A binder for this site on the DUF1643 domain-containing protein from Halobacteria had to cover exposed proline, leucine and tyrosine side chains while accommodating the charged groups and polar loops around them. Burying nonpolar surface is generally favorable, but polar groups that lose their water need new partners. Every structure and binding outcome described here was computed, and none was measured.

Target sequence: MSDTPLRDNRRDAVLSDCGEYRYRLSRTWNASKPTVAFVMLNPSTADDVDDDPTIRRCRGFAEDWGYGSIVVANLFAMRSSEPEALHDHPDPVGPENDDHLRAVCEEAEQVVAAWGAKGSFKDRALEVAALLEDELYALETTKAGHPSHPLYLPSGLEPEPWDSSVLEDGDSE

Starting design, an 82-residue helical minibinder: RHRTVRAIDALFRWLSENVFDNKYAEKIADLREELDAIERSGEGEDAAIRRLREKMLSFVENDFSDLLSDPELRAILARLRQ

Here is the predicted structure of the unmutated complex.
Amino acid sequence: MSDTPLRDNRRDAVLSDCGEYRYRLSRTWNASKPTVAFVMLNPSTADDVDDDPTIRRCRGFAEDWGYGSIVVANLFAMRSSEPEALHDHPDPVGPENDDHLRAVCEEAEQVVAAWGAKGSFKDRALEVAALLEDELYALETTKAGHPSHPLYLPSGLEPEPWDSSVLEDGDSE
Amino acid sequence: RHRTVRAIDALFRWLSENVFDNKYAEKIADLREELDAIERSGEGEDAAIRRLREKMLSFVENDFSDLLSDPELRAILARLRQ
């Protein structure tokens, strides 16, 4: 009984009072095992009832690595189903997002960056990499060196240390 | 590596660079899961390659047809058809 993970043991999210921002989302299926954090681009608007495909991929990876929980944080806390909407919003990061990013990374045993190619928007990937100061990991990298989004990756990958210095050479290099 | 596998890798790399709308997310996840299952199936290499090619062609032509104006995607599709 104690060795069997509890399904949907815990589902939590921290949203802003106005509902425009989601600063963190967590899922726990085995509370006796550690937590891995994923830092992605931005939250979608459809996360409240069923996990979307991205959350399911993150959980699948985390289970394969021996974790019992995931916590998801984002470069931009603005909720949107279309990343292009980030361009039109006056503050897509969100006023509390940096504090939540720090907290998530302190809580997690490992931090996997996974924001994809759009992490270059507003230099936010570089800002967050400097902010966290923690060792970041990635599964794969995009052409420009950004940590790949998990939706597009095959199963069986393991995180490897990732250094934001690959981004400092500019978007085209 | 077999050219079909290289074309699959090229497709997912292209998707990761160019397709961000959530309306495609479930389709992409489903395709990834089906391809992983074929690769783990234990069938002979030639049979697995044929099934992978068939799945990839169906996916691009049916689920991403509105993006076929992109020349890189068309080049990937052409490689799969060879």

In the starting model, the binder's first helix lay against target Y152, and the following loop reached target P83 and K118. Its second helix ran from target S81 past P53 and L151 to S155.

## Step 1: D36K

D36K, in the second helix, made the modelled interaction much weaker. The aspartate had hydrogen-bonded to the backbone and side chain of target S155, whereas the lysine variant could not be placed reliably. Lysine cannot accept hydrogen bonds and may also have been repelled by nearby target R57. The starting sequence remained the working design.

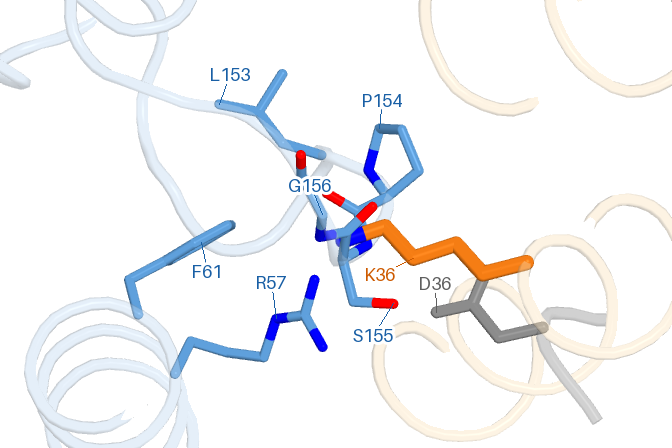
D36K is laid onto the earlier pose near target R57 and S155, with the old side chain gray, the new one orange and target residues blue. Dashes in these pictures mark polar contacts in a single prediction; only those that persist from model to model count as bonds in the text.

## Step 2: E17Q/R32I

E17Q/R32I was predicted to impair binding and was dropped. Binder E17, in the first helix, had hydrogen-bonded to the backbone of target K143, and R32, in the second, had rested on target L153 and P154. No dependable binding arrangement emerged, and the effects of the two substitutions could not be separated.

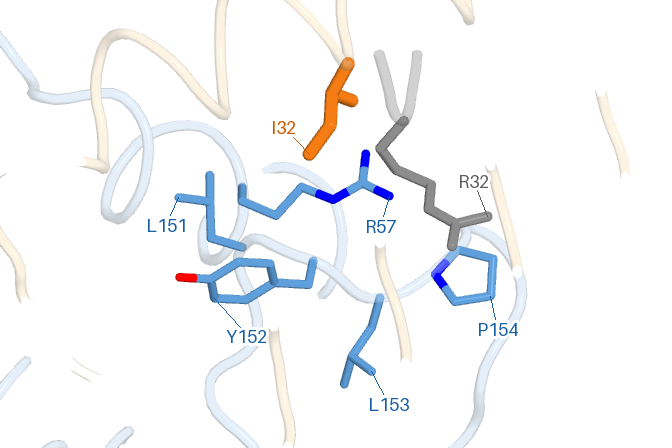
R32I is shown beside target R57, Y152, L153 and P154.

## Step 3: F12Y/S16K

With F12Y/S16K, the modelled interaction became much weaker. Both original first-helix residues had touched target Y152. An added hydroxyl or a long, charged side chain may have fitted poorly beside that ring, but the variant's position was too uncertain to tell.

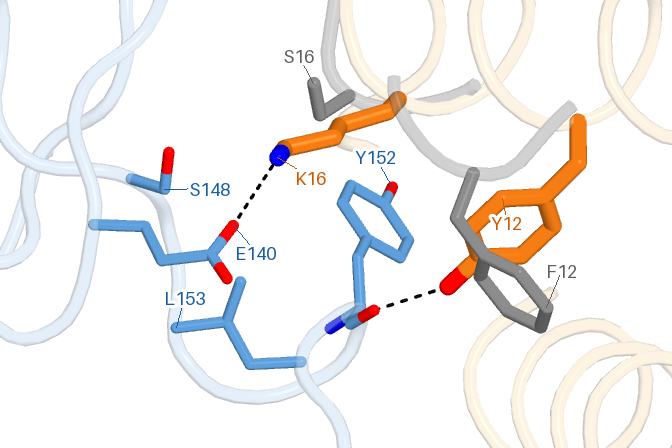
F12Y/S16K is shown with target E140, S148, Y152 and L153.

## Step 4: A29L

A29L, in the second helix, made the modelled interaction much stronger. Alanine had only grazed target P53 and L151, while leucine packed against both and against target R57. The larger nonpolar side chain probably filled a gap between them.

Elsewhere, binder R13 gained a salt bridge to target E140, and binder R32 gained packing against target Y152 and a hydrogen bond to its backbone. Binder F12 lost its packing on that tyrosine, and D36 its bond to the target S155 side chain. This variant became the working design.

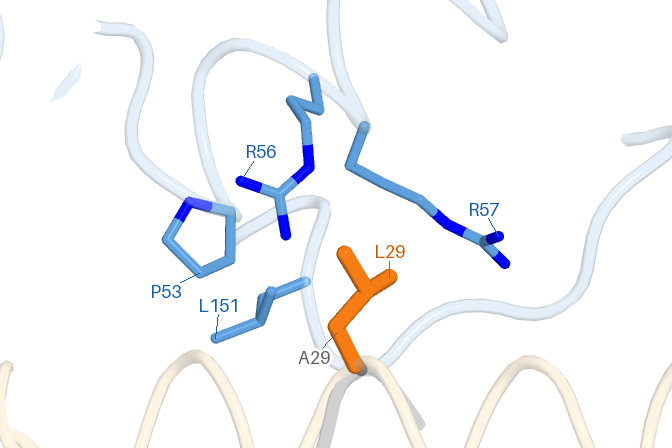
A29L is shown among target P53, R56, R57 and L151.

## Step 5: S16Y/F20Y

S16Y/F20Y was predicted to impair binding severely. Binder Y16 kept the contact with target Y152 and also reached T142 and H149, bonding to the latter's backbone. In the binder's loop, Y20 exchanged target A117 for H149. However, binder E17 stopped packing against target K143, and the V19 backbone lost its hydrogen bond to target Y152. The added bulk may have displaced more useful contacts than it created.

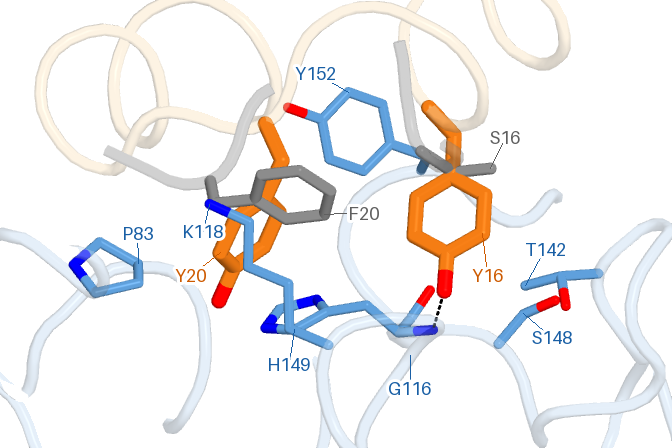
S16Y/F20Y is shown with target P83, K118, T142, H149 and Y152.

## Step 6: F20Y/D21H

The loop substitutions F20Y/D21H weakened the modelled interaction. Histidine removed a negative charge near target E82 and lay against target S44, S81 and P83. Tyrosine kept P83 but left target A117 and K118 for H149 and L151. The binder shifted, separating its E17 from target K143 and breaking the backbone hydrogen bond between its N22 and target S81. These losses apparently outweighed any relief of repulsion.

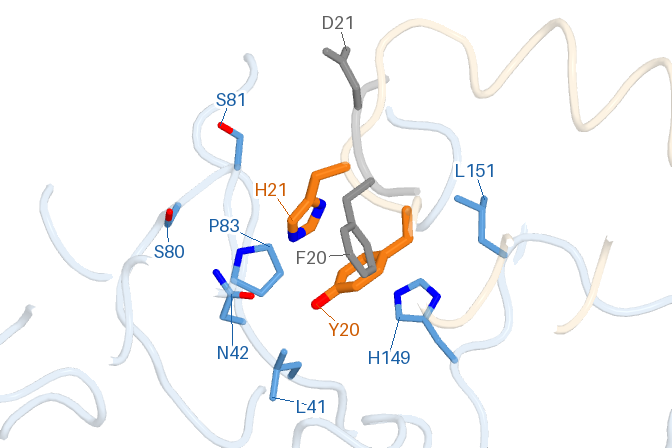
F20Y/D21H is shown near target S81, P83, H149 and L151, with the old binder laid onto the new pose.

## Step 7: S16T/E26Y

A much weaker modelled interaction followed S16T/E26Y. Binder S16 had touched target Y152, and E26, in the second helix, had covered target P53 and formed a salt bridge with R56. The variant had no well-defined placement. Threonine's branching or tyrosine's bulk could have interfered, but neither was tested alone.

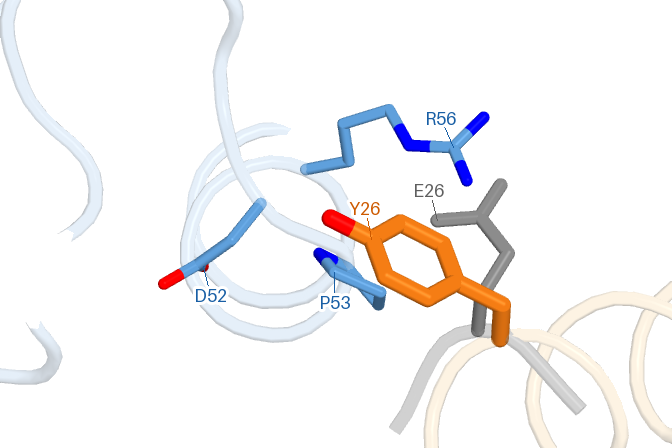
E26Y is shown beside target D52, P53 and R56.

## Step 8: N62K

N62K, in the third helix, was predicted to impair binding. Neither residue made a persistent contact with the target, yet the binder shifted, losing the links from its E17 to target K143 and from its V19 to target Y152. Local contacts did not explain this result.

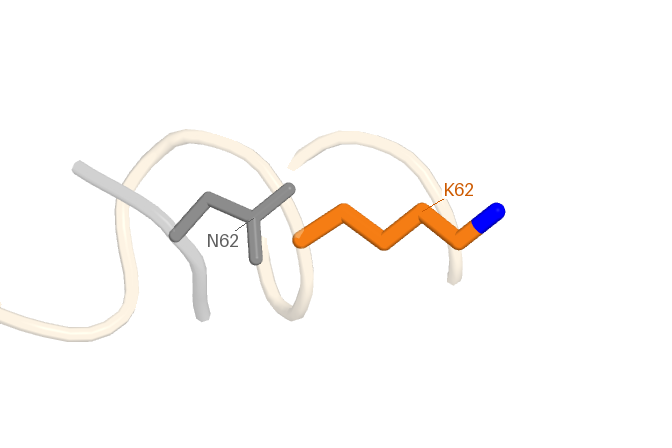
N62K is shown with no target residue close enough to be drawn.

## Step 9: E17D

The modelled interaction weakened sharply with E17D. Glutamate had lain along target T142 and K143 and bonded to the K143 backbone. Aspartate instead met target S148 and the H149 backbone in a shifted complex, which also lacked the bond from binder V19 to target Y152. Because the charge was unchanged, side-chain reach probably mattered here.

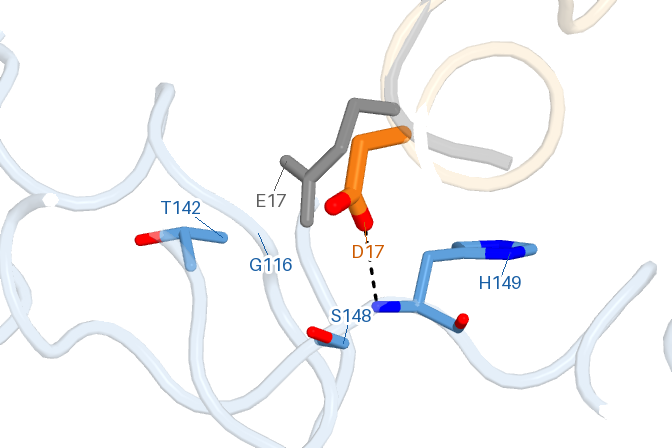
E17D is shown near target T142, S148 and H149, with the old binder laid onto the new pose.

## Step 10: I28L

I28L, in the second helix, gave a weaker modelled interaction. Isoleucine had contacted target L151 and Y152, but leucine retained only Y152. The binder also moved, and its E17 left target K143. Since these side chains are isomers, the result suggested a preference for isoleucine's branching pattern.

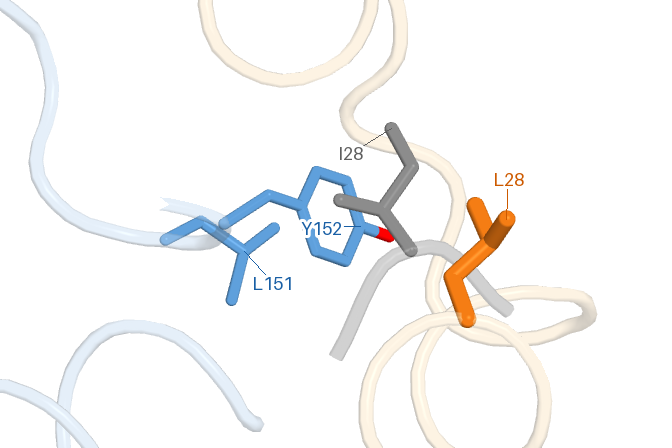
I28L is shown against target L151 and Y152.

## Step 11: E33R

E33R, also in the second helix, was predicted to impair binding greatly. Glutamate had only brushed target R57, and arginine found no lasting partner. The binder shifted and lost its hydrogen bonds to target K143 from E17 and to target Y152 from V19. Repulsion from R57 was a plausible cause, as charges interact without close packing.

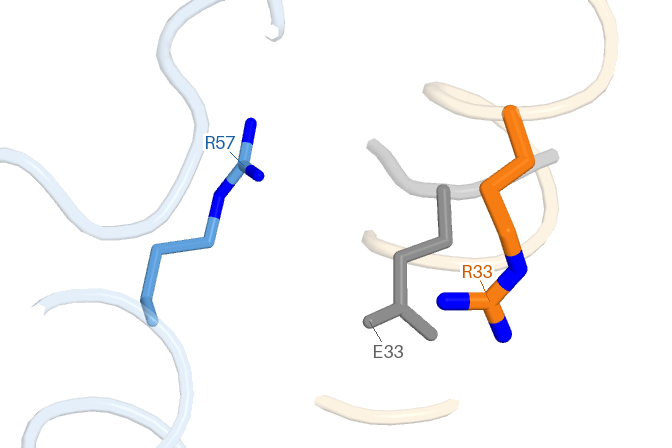
E33R is shown near target R57.

## Step 12: R13K/L29A

R13K/L29A left the modelled interaction much weaker. In the first helix, lysine lost arginine's salt bridge to target E140 and only skimmed target T141, T142 and K143. Alanine gave up close packing on target P53, R57 and L151. Undoing A29L could account for the decline, so the separate cost of R13K remained unknown.

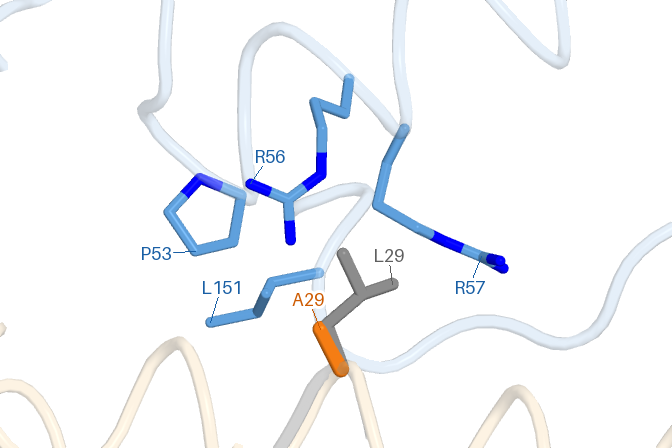
L29A is shown among target P53, R56, R57 and L151.

## Step 13: E26A

With E26A, predicted binding was essentially unchanged. Alanine lost the salt bridge to target R56 and kept only a faint contact with P53. That bridge apparently contributed little overall, as is common when charged groups can interact with water instead. The working design kept E26.

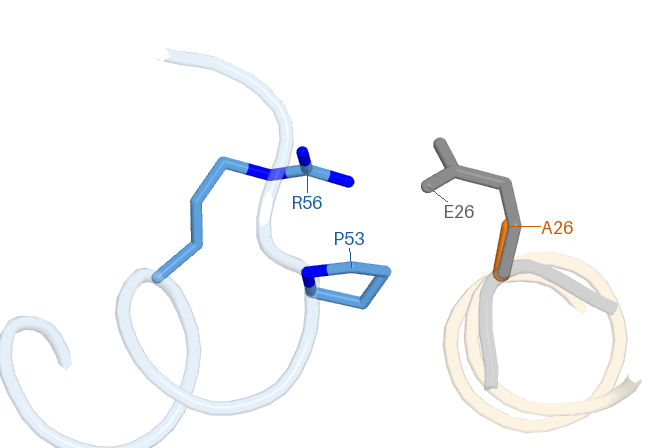
E26A is shown beside target P53 and R56.

## Step 14: D36E

D36E made the modelled interaction far weaker. In the working design, aspartate formed a salt bridge with target R57 and bonded to the S155 backbone. Glutamate still bonded to S155 but lost the bridge, and binder E17 and V19 lost their bonds to target K143 and Y152. The extra methylene probably put the carboxylate in a less suitable position.

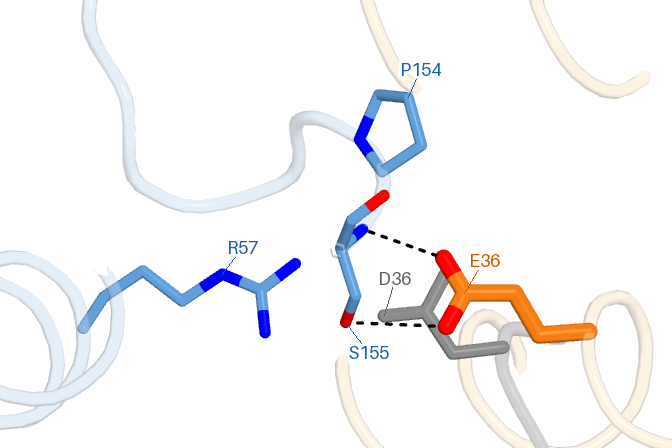
D36E is shown with target R57, P154 and S155.

## Step 15: F12Y/F20L

F12Y/F20L was predicted to impair binding severely. Binder F12 had been only marginally in contact with target Y152, while F20 had rested on target P83, A117 and K118. The variant could not be positioned with confidence, leaving the cause unresolved.

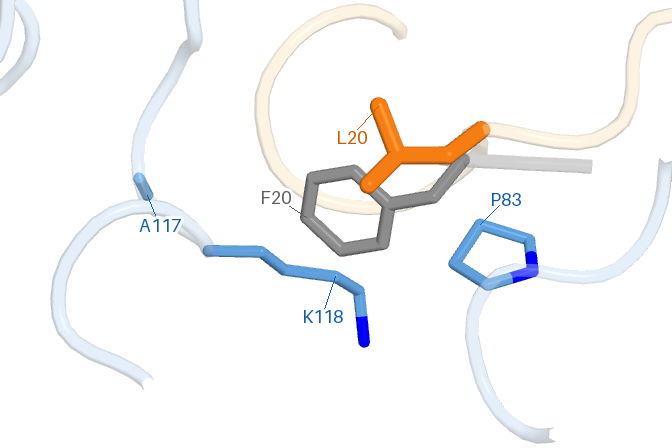
F20L is shown with target P83, A117 and K118.

## Step 16: S16G/F20D

S16G/F20D was predicted to improve binding. Serine's packing on target Y152 gave way to light glycine contacts with A117 and Y152. In place of phenylalanine's packing, aspartate lightly touched target P83, W115, K118, H149 and Y152. Binder R32 also lost its contacts with target Y152.

These sparser contacts did not explain the gain. Reduced crowding or attraction between aspartate and target K118 may have helped, but neither substitution was isolated. Both joined A29L in the working design.

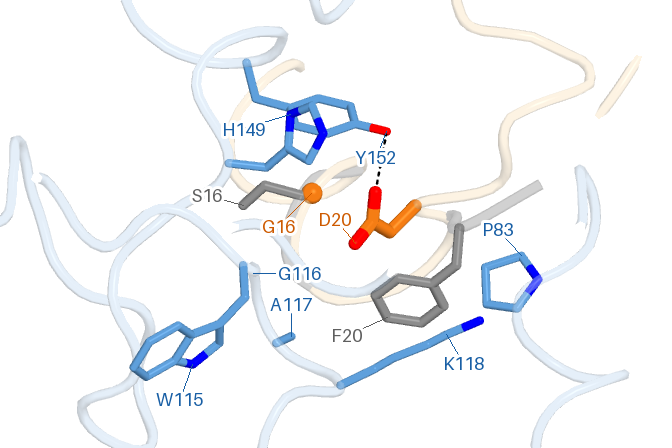
S16G/F20D is shown with target P83, W115, A117, K118, H149 and Y152.

## Step 17: E17W/D36Q

The modelled interaction became much weaker with E17W/D36Q. Tryptophan still lay against target T142 and K143 but lost the backbone hydrogen bond. Glutamine bonded to the side chain of target S155 instead of its backbone and could not form the R57 salt bridge. Binder L29 also lost its packing on target R57 and L151. Removing either carboxylate may have loosened the wider interface.

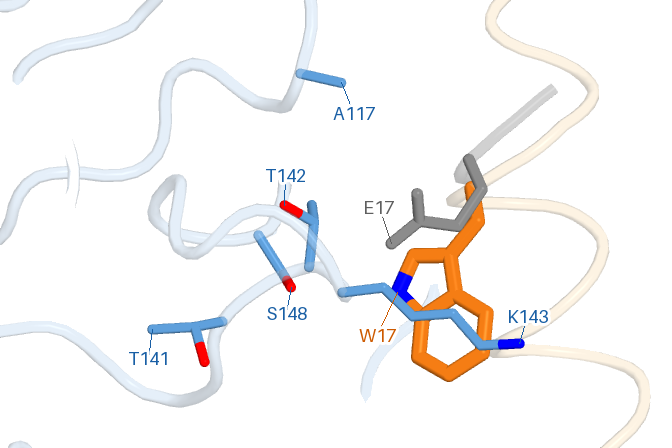
E17W is shown near target T141, T142, K143 and S148.

## Step 18: L57I

L57I, in the binder's third helix, left the modelled interaction about the same. Neither side chain consistently touched the target, which fitted the neutral outcome. The substitution was not retained.

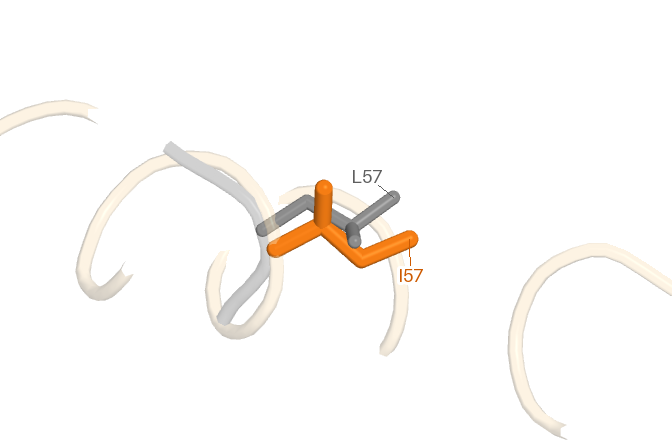
L57I is shown with no target residue near enough to be drawn.

## The final design and the target's preferences

The best design carried S16G/F20D/A29L. Its interface was predicted with confidence, and its modelled interaction was much stronger than that of the starting design.

Final sequence: RHRTVRAIDALFRWLGENVDDNKYAEKILDLREELDAIERSGEGEDAAIRRLREKMLSFVENDFSDLLSDPELRAILARLRQ

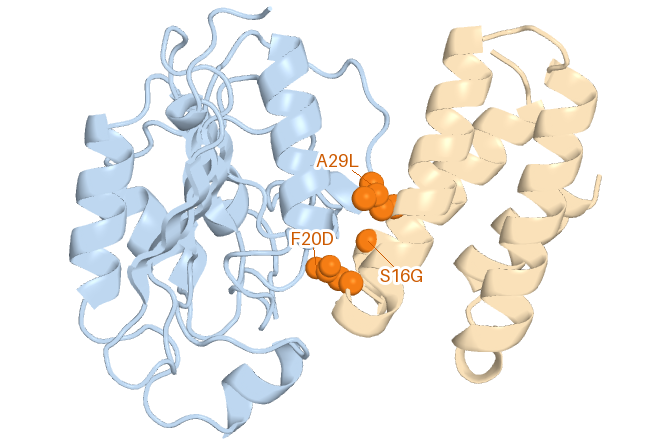
The final complex is shown with the target pale blue, the binder pale orange and the S16G/F20D/A29L substitutions marked by orange spheres.

The predictions favored a nonpolar center on the binder's second helix, with leucine at 29 against target P53, R57 and L151, and isoleucine at 28 against target L151 and Y152. They also favored acids of specific length: glutamate at 17 for the target K143 backbone, and aspartate at 36 for target R57 and S155. Glycine at 16 and aspartate at 20 were favored as a pair.

Binder L15, N22, A25 and R32 supplied further packing, and R13 and E72 formed salt bridges with target E140 and K143, although none was tested individually. The salt bridge from binder E26 appeared dispensable.

The predictions disfavored alanine at binder position 29, leucine at 28, altered acid length at 17 or 36, and positive charge at 33 or 36 near target R57. Lysine at 62 was also disfavored, for no evident reason. Every variant with a larger residue at 16, tyrosine at 12, or tyrosine or leucine at 20 had weaker predicted binding, though each of these changes came with a second substitution.